User: A cysteine stands out at this site, the first in the Cys-Lys-His-Cys motif of a thioredoxin domain-containing protein from an unclassified Bacteroides. A 78-residue minibinder is designed against it.

Target: MIFDEYSYLSPGDSFPGVEIEPVESDEIITWGSDRIILLNFFIVPCKHCKKMLEYIQEHIWPDFQESDGYFVSIGREHSKEEVKEFRDQGNYLLPFAADPDRSIYSQFAQKKVPRNYLFDKEGLLVYQTRGFDLDQLSTLGKILKDLST

Starting binder: NKEERKELRALILEAIEENIGNVKSVEFDGETFDLEDPEDLMSFIYELADDFFLSKEEFTPAAVEKALAEIRAFLAEQ

This is the structural model for those sequences.
């Protein structure tokens, strides 16, 4: 269990419901509560965030693709166009979305990136991370695998 | 807002130039930044600004001065 002074959520809190507009689509997605949800928040430029995205793409995303869960990386205070350009320049294969007015991020935390929030199929927060920390990421991966069984 | 954050980042760059001297790398939040690498330098500036970023309601001259004093104290110890 991770305590984070600037996160507004604690384990067992409900998914707040957000409208996600993926950078690949104009379609707004409202995520349902019957699936595992992993949200990642980042900014550009950010060395910790780039390391996090590389880790997720290599170690989390392949296992996540074999489940029916939802994942997105959200660029805090970036336009859809800025996030698209970042994704293309980095050759990322992950789903990306934009949060240009910080309205999505502000439902989860006051400050600091990168952040991950993992919700179970009941829509309850089961784990969160702040910064780039391999112990936290190992725990995140284990929990994700347990939820996917 | 964007103008306030841009101004803060400029003040952080100035503080780095004034307080780091010949220091070529710095550790911040468990990561090493090479200040001679433009990408690392920009990441360091943005992450420092974010770490000391105040909400819109808290972005006052006094709060900015306090954040910069804390940043300068951190830089002086590097």
């Amino acid at each position: 269990m991770i305590f984070d002074e600037y996160s507004y959520l604690s384990p067992g809190d409900s998914f707040p419901g957000v409208e996600i507009e993926p950078v690949e689509s104009d379609e707004i997605i409202t995520w349902g509560s019957d699936r595992i949800i992993l949200l990642n928040f980042f900014i550009v430029p950010c060395k910790h965030c780039k390391k996090m995205l590389e880790y997720i793409q290599e170690h989390i995303w392949p296992d996540f693709q074999e489940s029916d869960g939802y994942f997105v990386s959200i660029g805090r205070e970036h336009s859809k166009e800025e996030v698209k350009e970042f994704r293309d320049q980095g050759n990322y294969l992950l789903p990306f979305a934009a949060d240009p007015d910080r309205s999505i991020y502000s439902q989860f935390a006051q400050k600091k990136v990168p952040r991950n929030y993992l919700f179970d199929k009941e829509g309850l927060l089961v784990y969160q991370t702040r910064g780039f920390d391999l112990d936290q990421l190992s725990t995140l991966g284990k929990i994700l695998k347990d939820l996917s069984t | 807002n964007k103008e306030e954050r841009k101004e803060l980042r400029a003040l952080i760059l100035e503080a780095i130039e004034e307080n780091i001297g010949n220091v070529k790398s710095v550790e911040f939040d468990g990561e090493t930044f090479d200040l001679e690498d433009p990408e690392d330098l920009m990441s360091f500036i943005y992450e420092l600004a974010d770490d000391f970023f105040l909400s819109k309601e808290e972005f006052t001259p006094a709060a900015v001065e306090k954040a910069l004093a804390e940043i300068r104290a951190f830089l002086a110890e590097q």

How are swaps in the binder judged?

Expert: Each mutant is compared with the reference, the best design so far. Both the structures and the effects on binding are computed, not measured.

User: Binder Glu47 touches target Cys46 and hydrogen-bonds to Lys47 and His48, while binder Asp50 pairs with target Arg76 and bonds to the Lys112 backbone. Does Glu47→Asp with Asp50→Trp gain or lose affinity?

Expert: It loses a great deal of predicted affinity, and no reliable pose emerges. Shortening one acid and replacing the other with a bulky ring may both disrupt polar contacts.

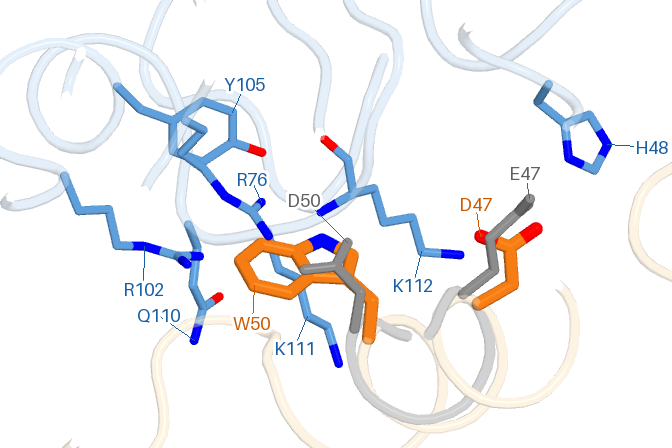
Glu47→Asp and Asp50→Trp near target His48, Arg76 and Lys112, with old side chains gray, new ones orange and target residues blue. In every panel, a dashed line is a polar contact in that particular model; the text follows the consensus of the predictions, so the two can differ.

User: Binder Ser43 lies against target Cys46 and Lys47, bonding to the latter's backbone. Does Ser43→Ile help, hurt or do nothing?

Expert: It hurts in the prediction, leaving the pose uncertain. Isoleucine lacks the hydroxyl, and its branch close to the backbone may fit poorly here.

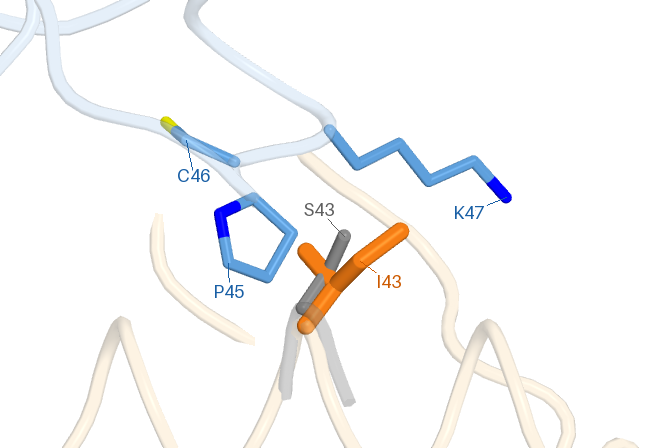
Ser43→Ile beside target Pro45, Cys46 and Lys47.

User: Binder Arg5, Asp29 and Asp50 form salt bridges with target Glu77, Arg130 and Arg76, respectively. Which way does affinity move with Arg5→Phe, Asp29→Glu and Asp50→Tyr?

Expert: Sharply downward, by prediction, with no dependable pose. Putting an aromatic ring at position 50 again removes the acid facing target Arg76, a plausible cause, though three swaps share the blame.

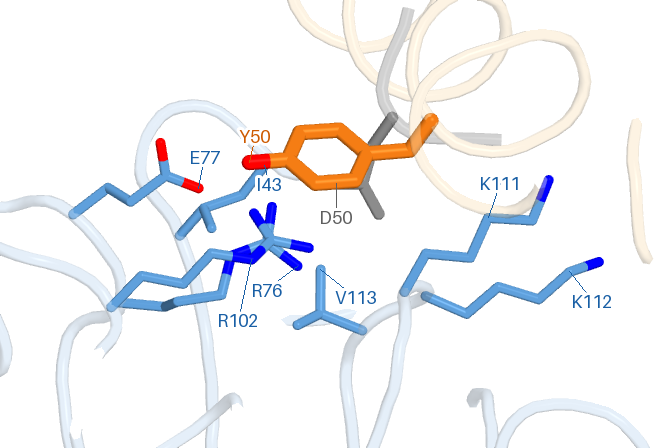
Asp50→Tyr among target Arg76, Arg102 and Lys112.

User: Binder Arg5 pairs with target Glu77, and binder Tyr46 rests on target Pro45. After Arg5→Thr and Tyr46→Val, does binding go down?

Expert: No, predicted binding goes up, and this becomes the reference. Thr5 makes no lasting contact, and Val46 still meets target Pro45. Binder Met42 now touches that proline too, and binder Asp50 reaches target Ile43 while losing its backbone bond. The added packing may outweigh the lost polar contacts.

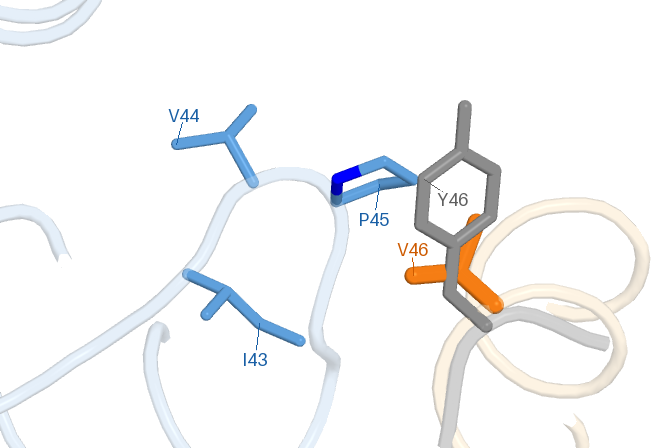
Tyr46→Val beside target Ile43 and Pro45.

User: Binder Lys2 has no regular partner, while Met42 and Val46 both lean on target Pro45. Are Lys2→Val, Met42→Ala and Val46→Tyr likely to make the binder stickier?

Expert: Yes, it is predicted to be stickier, and all three carry forward. Val2 touches target Asp101, Ala42 and Tyr46 cover target Pro45, and binder Phe53 meets target Arg102. Binder Asp50 regains its backbone bond. A small residue at 42 may leave room for the tyrosine, but no swap is isolated.

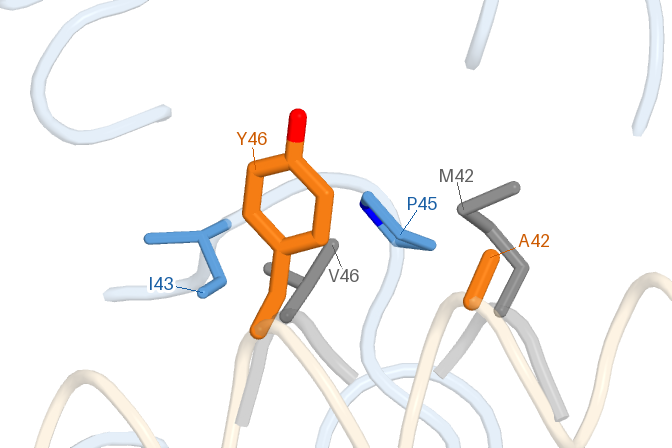
Val46→Tyr and Met42→Ala beside target Ile43 and Pro45.

User: Binder Asp29 contacts target His48 and Arg130, binder Glu47 holds the target's Cys46 to His48 stretch, and binder Asp51 engages target Lys111 and Lys112. What do Asp29→Trp, Glu47→Asn and Asp51→Glu do to affinity?

Expert: The modelled affinity falls steeply. Trp29 settles on target Lys112 and Glu51 keeps the old contacts, but Asn47 holds nothing. Losing two acids beside this basic surface is a likely reason.

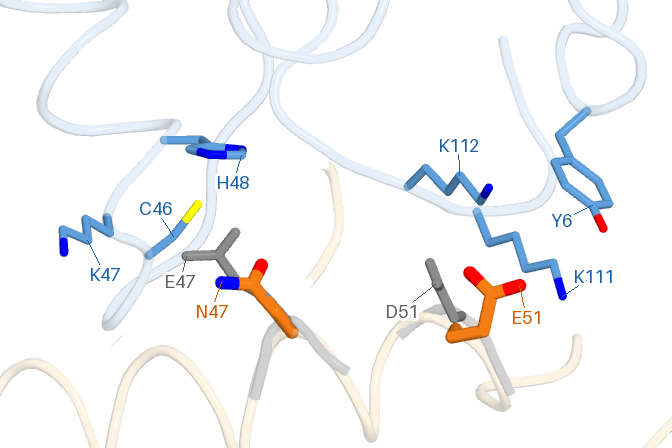
Glu47→Asn and Asp51→Glu near target His48, Lys111 and Lys112.

User: Binder Arg9 pairs with target Glu77 but also sits near the like charges of target Arg76 and Arg102. How would you rate Arg9→Val?

Expert: It hurts badly in the prediction. Val9 has no stable target contact, and binder Val2 leaves target Asp101. The salt bridge seems to be worth more than any repulsion costs.

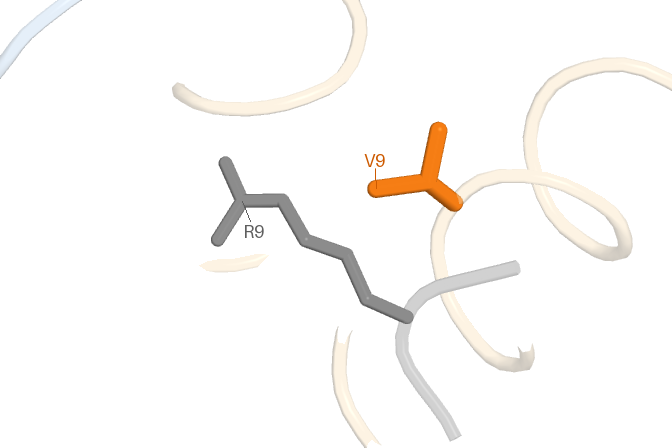
The binder's Arg9→Val swap, with no target residue close enough to draw.

User: Binder Ser43 lies against target Cys46 and Lys47 and bonds to both backbones. Where does Ser43→Met take affinity?

Expert: Upward, according to the prediction, giving a new reference. The pose shifts, and Met43 nestles against target Ile43, Pro45 and Cys46. Binder Asp29 and Asp37 gain salt bridges to target Lys112 and Lys47. Methionine is flexible and unbranched, so it probably follows this nonpolar patch in a way isoleucine cannot.

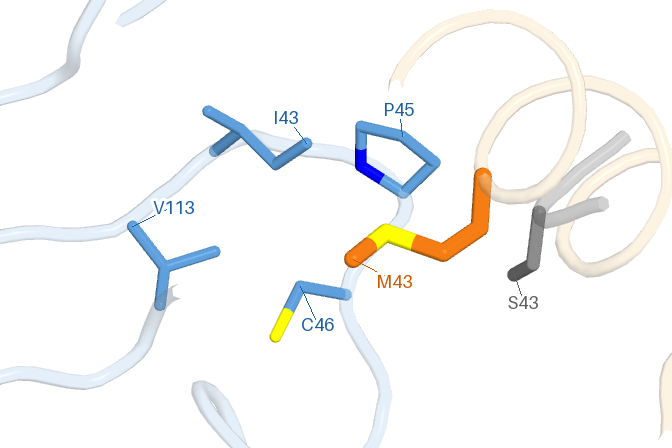
Ser43→Met against target Ile43, Pro45 and Cys46.

User: Binder Asp50 now pairs with target Arg76 and Arg102, binder Leu54 grazes target Glu77 and Arg102, and binder Pro61 has no partner. Does binding drop with Asp50→Glu, Leu54→Ser and Pro61→Glu?

Expert: Yes, a large drop is predicted. Glu50 keeps both salt bridges, Ser54 touches target Gln110, and Glu61 contacts nothing. Binder Ser55 loses its hold on Gln110, but the contacts hardly explain so large a fall.

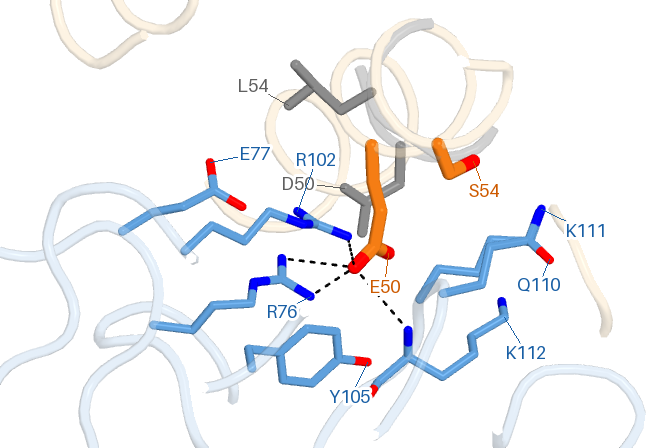
Asp50→Glu and Leu54→Ser near target Arg76, Arg102 and Gln110.

User: Binder Glu31 brushes target His48, binder Asp40 pairs with target Lys47, and binder Asp50 sits between the two arginines. Is the mutant with Glu31→Ile, Asp40→Glu and Asp50→Asn stickier?

Expert: No, it is expected to be far less sticky, and its pose is unresolved. Asparagine has aspartate's size without its charge, which may weaken the arginine pairing, though the other swaps could contribute.

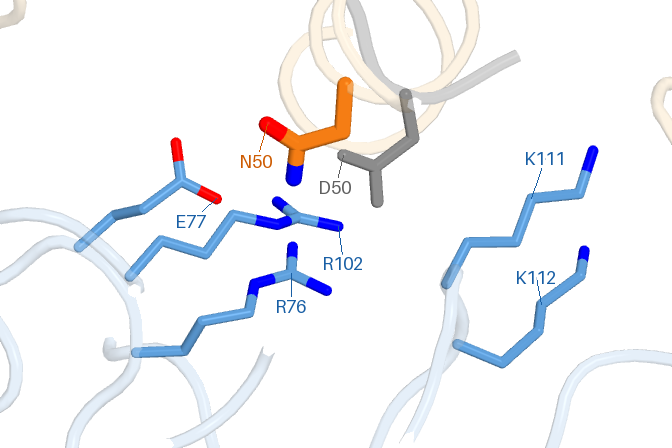
Asp50→Asn near target Arg76, Glu77 and Arg102.

User: Binder Asp40 pairs with target Lys47, and binder Tyr46 spans target Ile43, Pro45 and Glu77. Is affinity gained or lost with Asp40→Gln and Tyr46→Met?

Expert: Much is lost in the prediction, and no convincing pose remains. Giving up either the salt bridge or the broad ring could be responsible.

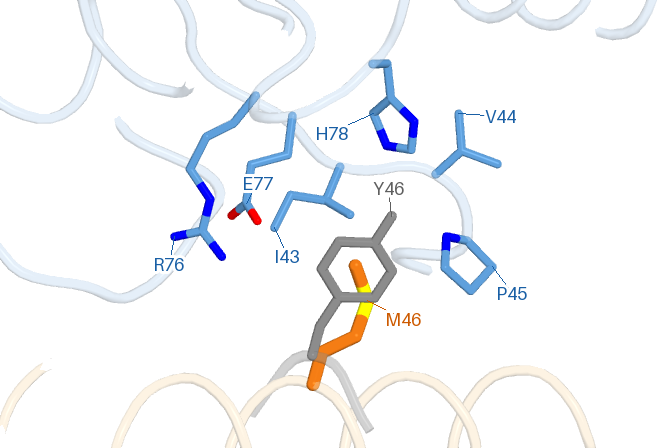
Tyr46→Met beside target Ile43, Pro45 and Glu77.

User: Binder Thr5 skims target Glu77, binder Glu17 has no partner, and binder Leu54 grazes target Glu77 and Arg102. What is the verdict on Thr5→Arg, Glu17→Lys and Leu54→Ser?

Expert: They help in the prediction and enter the reference together. Arg5 lies against target Arg102 despite the like charge, Lys17 touches nothing, and Ser54 meets target Gln110 with a backbone hydrogen bond. That bond may contribute, but Ser54 also appears in a losing mutant, so it is no guarantee.

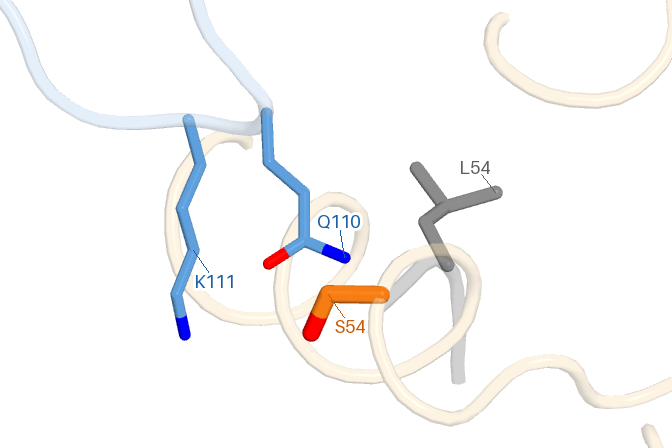
Leu54→Ser beside target Gln110 and Lys111.

User: Binder Arg5 rests on target Arg102, and binder Glu39 touches target Lys47 and pairs with Lys50. In which direction do Arg5→Phe and Glu39→Lys move affinity?

Expert: Downward, as modelled. Phe5 spreads over target Glu77, Asp101 and Arg102, but Lys39 now faces the like charge of target Lys50. Turning attraction into repulsion probably outweighs the extra packing.

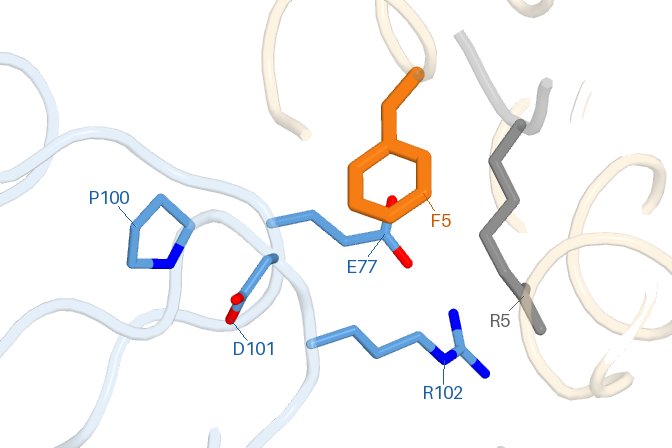
Arg5→Phe near target Glu77, Asp101 and Arg102.

User: In this pose, binder Glu47 forms a salt bridge with target Lys112. Does Glu47→Arg lower binding?

Expert: Yes, predicted binding falls a long way. Arg47 puts a positive charge beside that lysine, and binder Glu31 loses its bond to target His48. As a lone swap, it is good evidence that this position suits an acid.

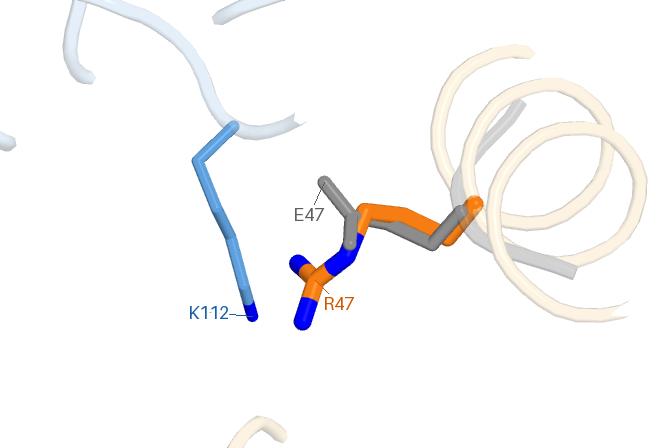
Glu47→Arg beside target Lys112.

User: Binder Val2 touches target Asp101, binder Glu31 bonds to target His48, and binder Asp50 pairs with target Arg76 and Arg102. Would Val2→Glu, Glu31→Val and Asp50→Glu make it stickier?

Expert: No, likely less sticky, going by the prediction. Glu2 lies against target Pro100 and Asp101, Val31 loses the histidine, and Glu50 keeps both bridges. The missing hydrogen bond, or an acid beside Asp101, may be the cost. Both mutants carrying Glu50 lose, so side-chain length may also matter.

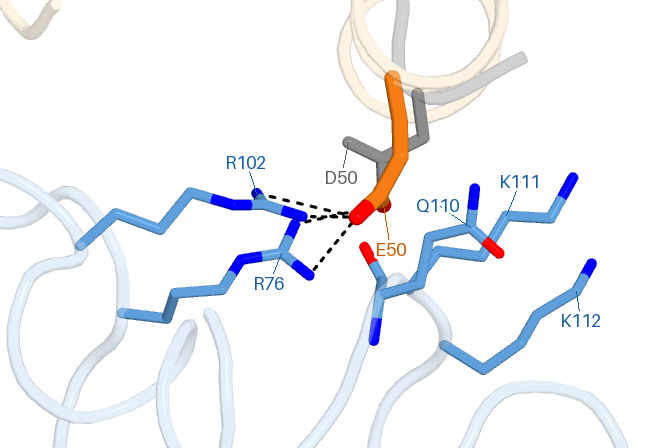
Asp50→Glu near target Arg76, Arg102 and Lys111.

User: Binder Arg9 pairs with target Glu77. Does Arg9→Ala gain or lose affinity?

Expert: It loses heavily in the prediction. Ala9 reaches nothing, and although binder Arg5 takes over the bridge to Glu77, it leaves target Arg102. As with valine, a short neutral side chain seems unable to anchor the first helix from here.

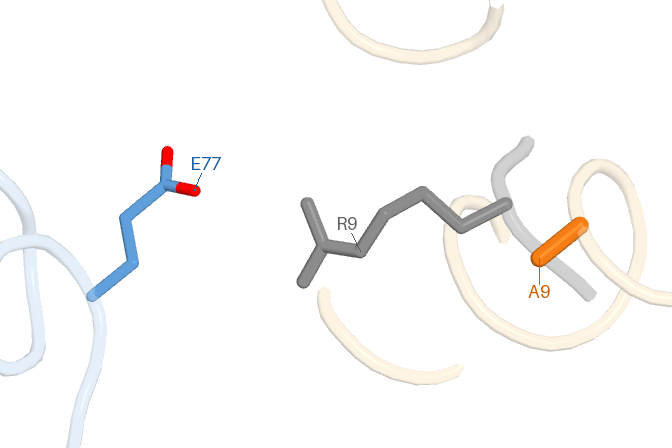
Arg9→Ala near target Glu77.

User: Binder Val2 touches target Asp101, binder Asp29 pairs with target Lys112, and binder Met43 covers target Ile43 and Cys46. Do Val2→Gln, Asp29→Glu and Met43→Ser help or hurt?

Expert: They hurt greatly, as computed. Gln2 loses contact, Glu29 keeps its bridge, and Ser43 bonds to the backbone of target Cys46 and Lys47 again. The pose shifts, and binder Arg9 parts from target Glu77. Those backbone bonds may be a poor trade for methionine's packing.

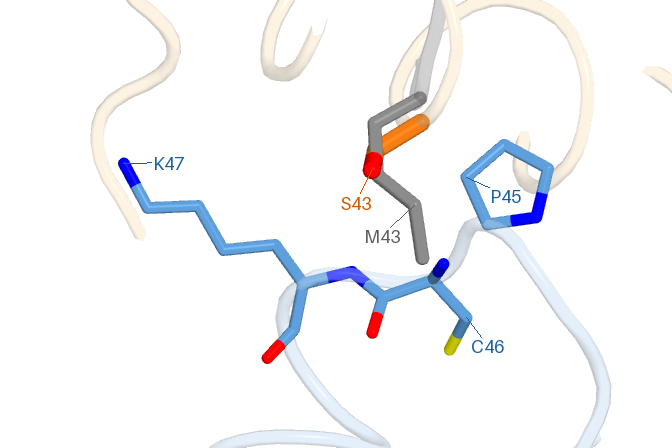
Met43→Ser beside target Pro45, Cys46 and Lys47.

User: Binder Glu4 has no partner, binder Met43 covers target Ile43 and Cys46, and binder Ser54 holds target Gln110. Which way does affinity go with Glu4→Lys, Met43→Ser and Ser54→Asp?

Expert: The predicted direction is down. Lys4 and Asp54 make no lasting contact, and Ser43 only bonds to the backbone of target Pro45. Losing both the nonpolar packing and the Gln110 contact probably explains it.

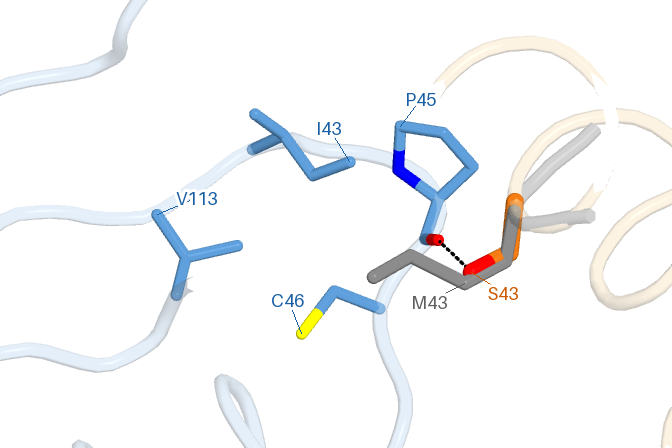
Met43→Ser near target Ile43, Pro45 and Cys46.

User: Which design is best overall?

Expert: The reference formed by Thr5→Arg, Glu17→Lys and Leu54→Ser, which has a confidently modelled interface and is predicted to bind far better than the start. Its net swaps are Lys2→Val, Glu17→Lys, Met42→Ala, Ser43→Met and Leu54→Ser.

Its sequence: NVEERKELRALILEAIKENIGNVKSVEFDGETFDLEDPEDLAMFIYELADDFFSSKEEFTPAAVEKALAEIRAFLAEQ

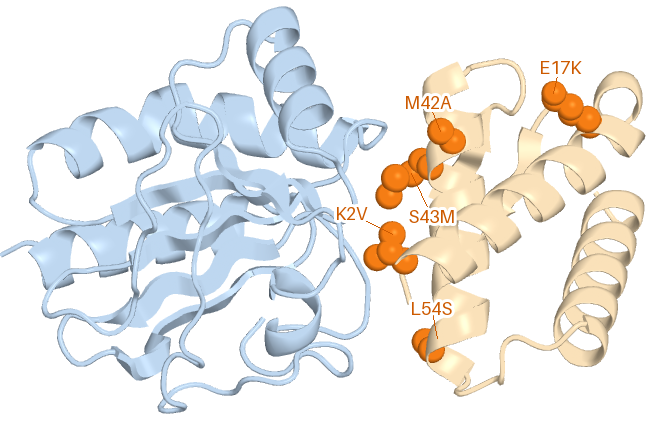
The whole final complex, with the target pale blue, the binder pale orange and side chains that differ from the start as orange spheres.

User: What does this target want from a binder?

Expert: The predictions favor a small nonpolar core surrounded by matched charges. Binder Ala42, Met43 and Tyr46 cover target Ile43, Pro45 and Cys46, with flexible methionine preferred at 43 over serine or isoleucine.

Around that core, they favor acids facing the target's basic residues: binder Glu47 at Lys112, Asp50 at Arg76 and Arg102, and Glu39 and Asp40 at Lys50 and Lys47. Binder Arg9 supplies the opposite charge for target Glu77, and binder Ser54 adds a backbone bond to target Gln110.

Single swaps argue most clearly against a short neutral residue at binder position 9, a positive charge at 47 and isoleucine at 43. Every mutant that replaces Asp50 also fares worse, though always alongside other swaps, so the predictions favor keeping that short acid.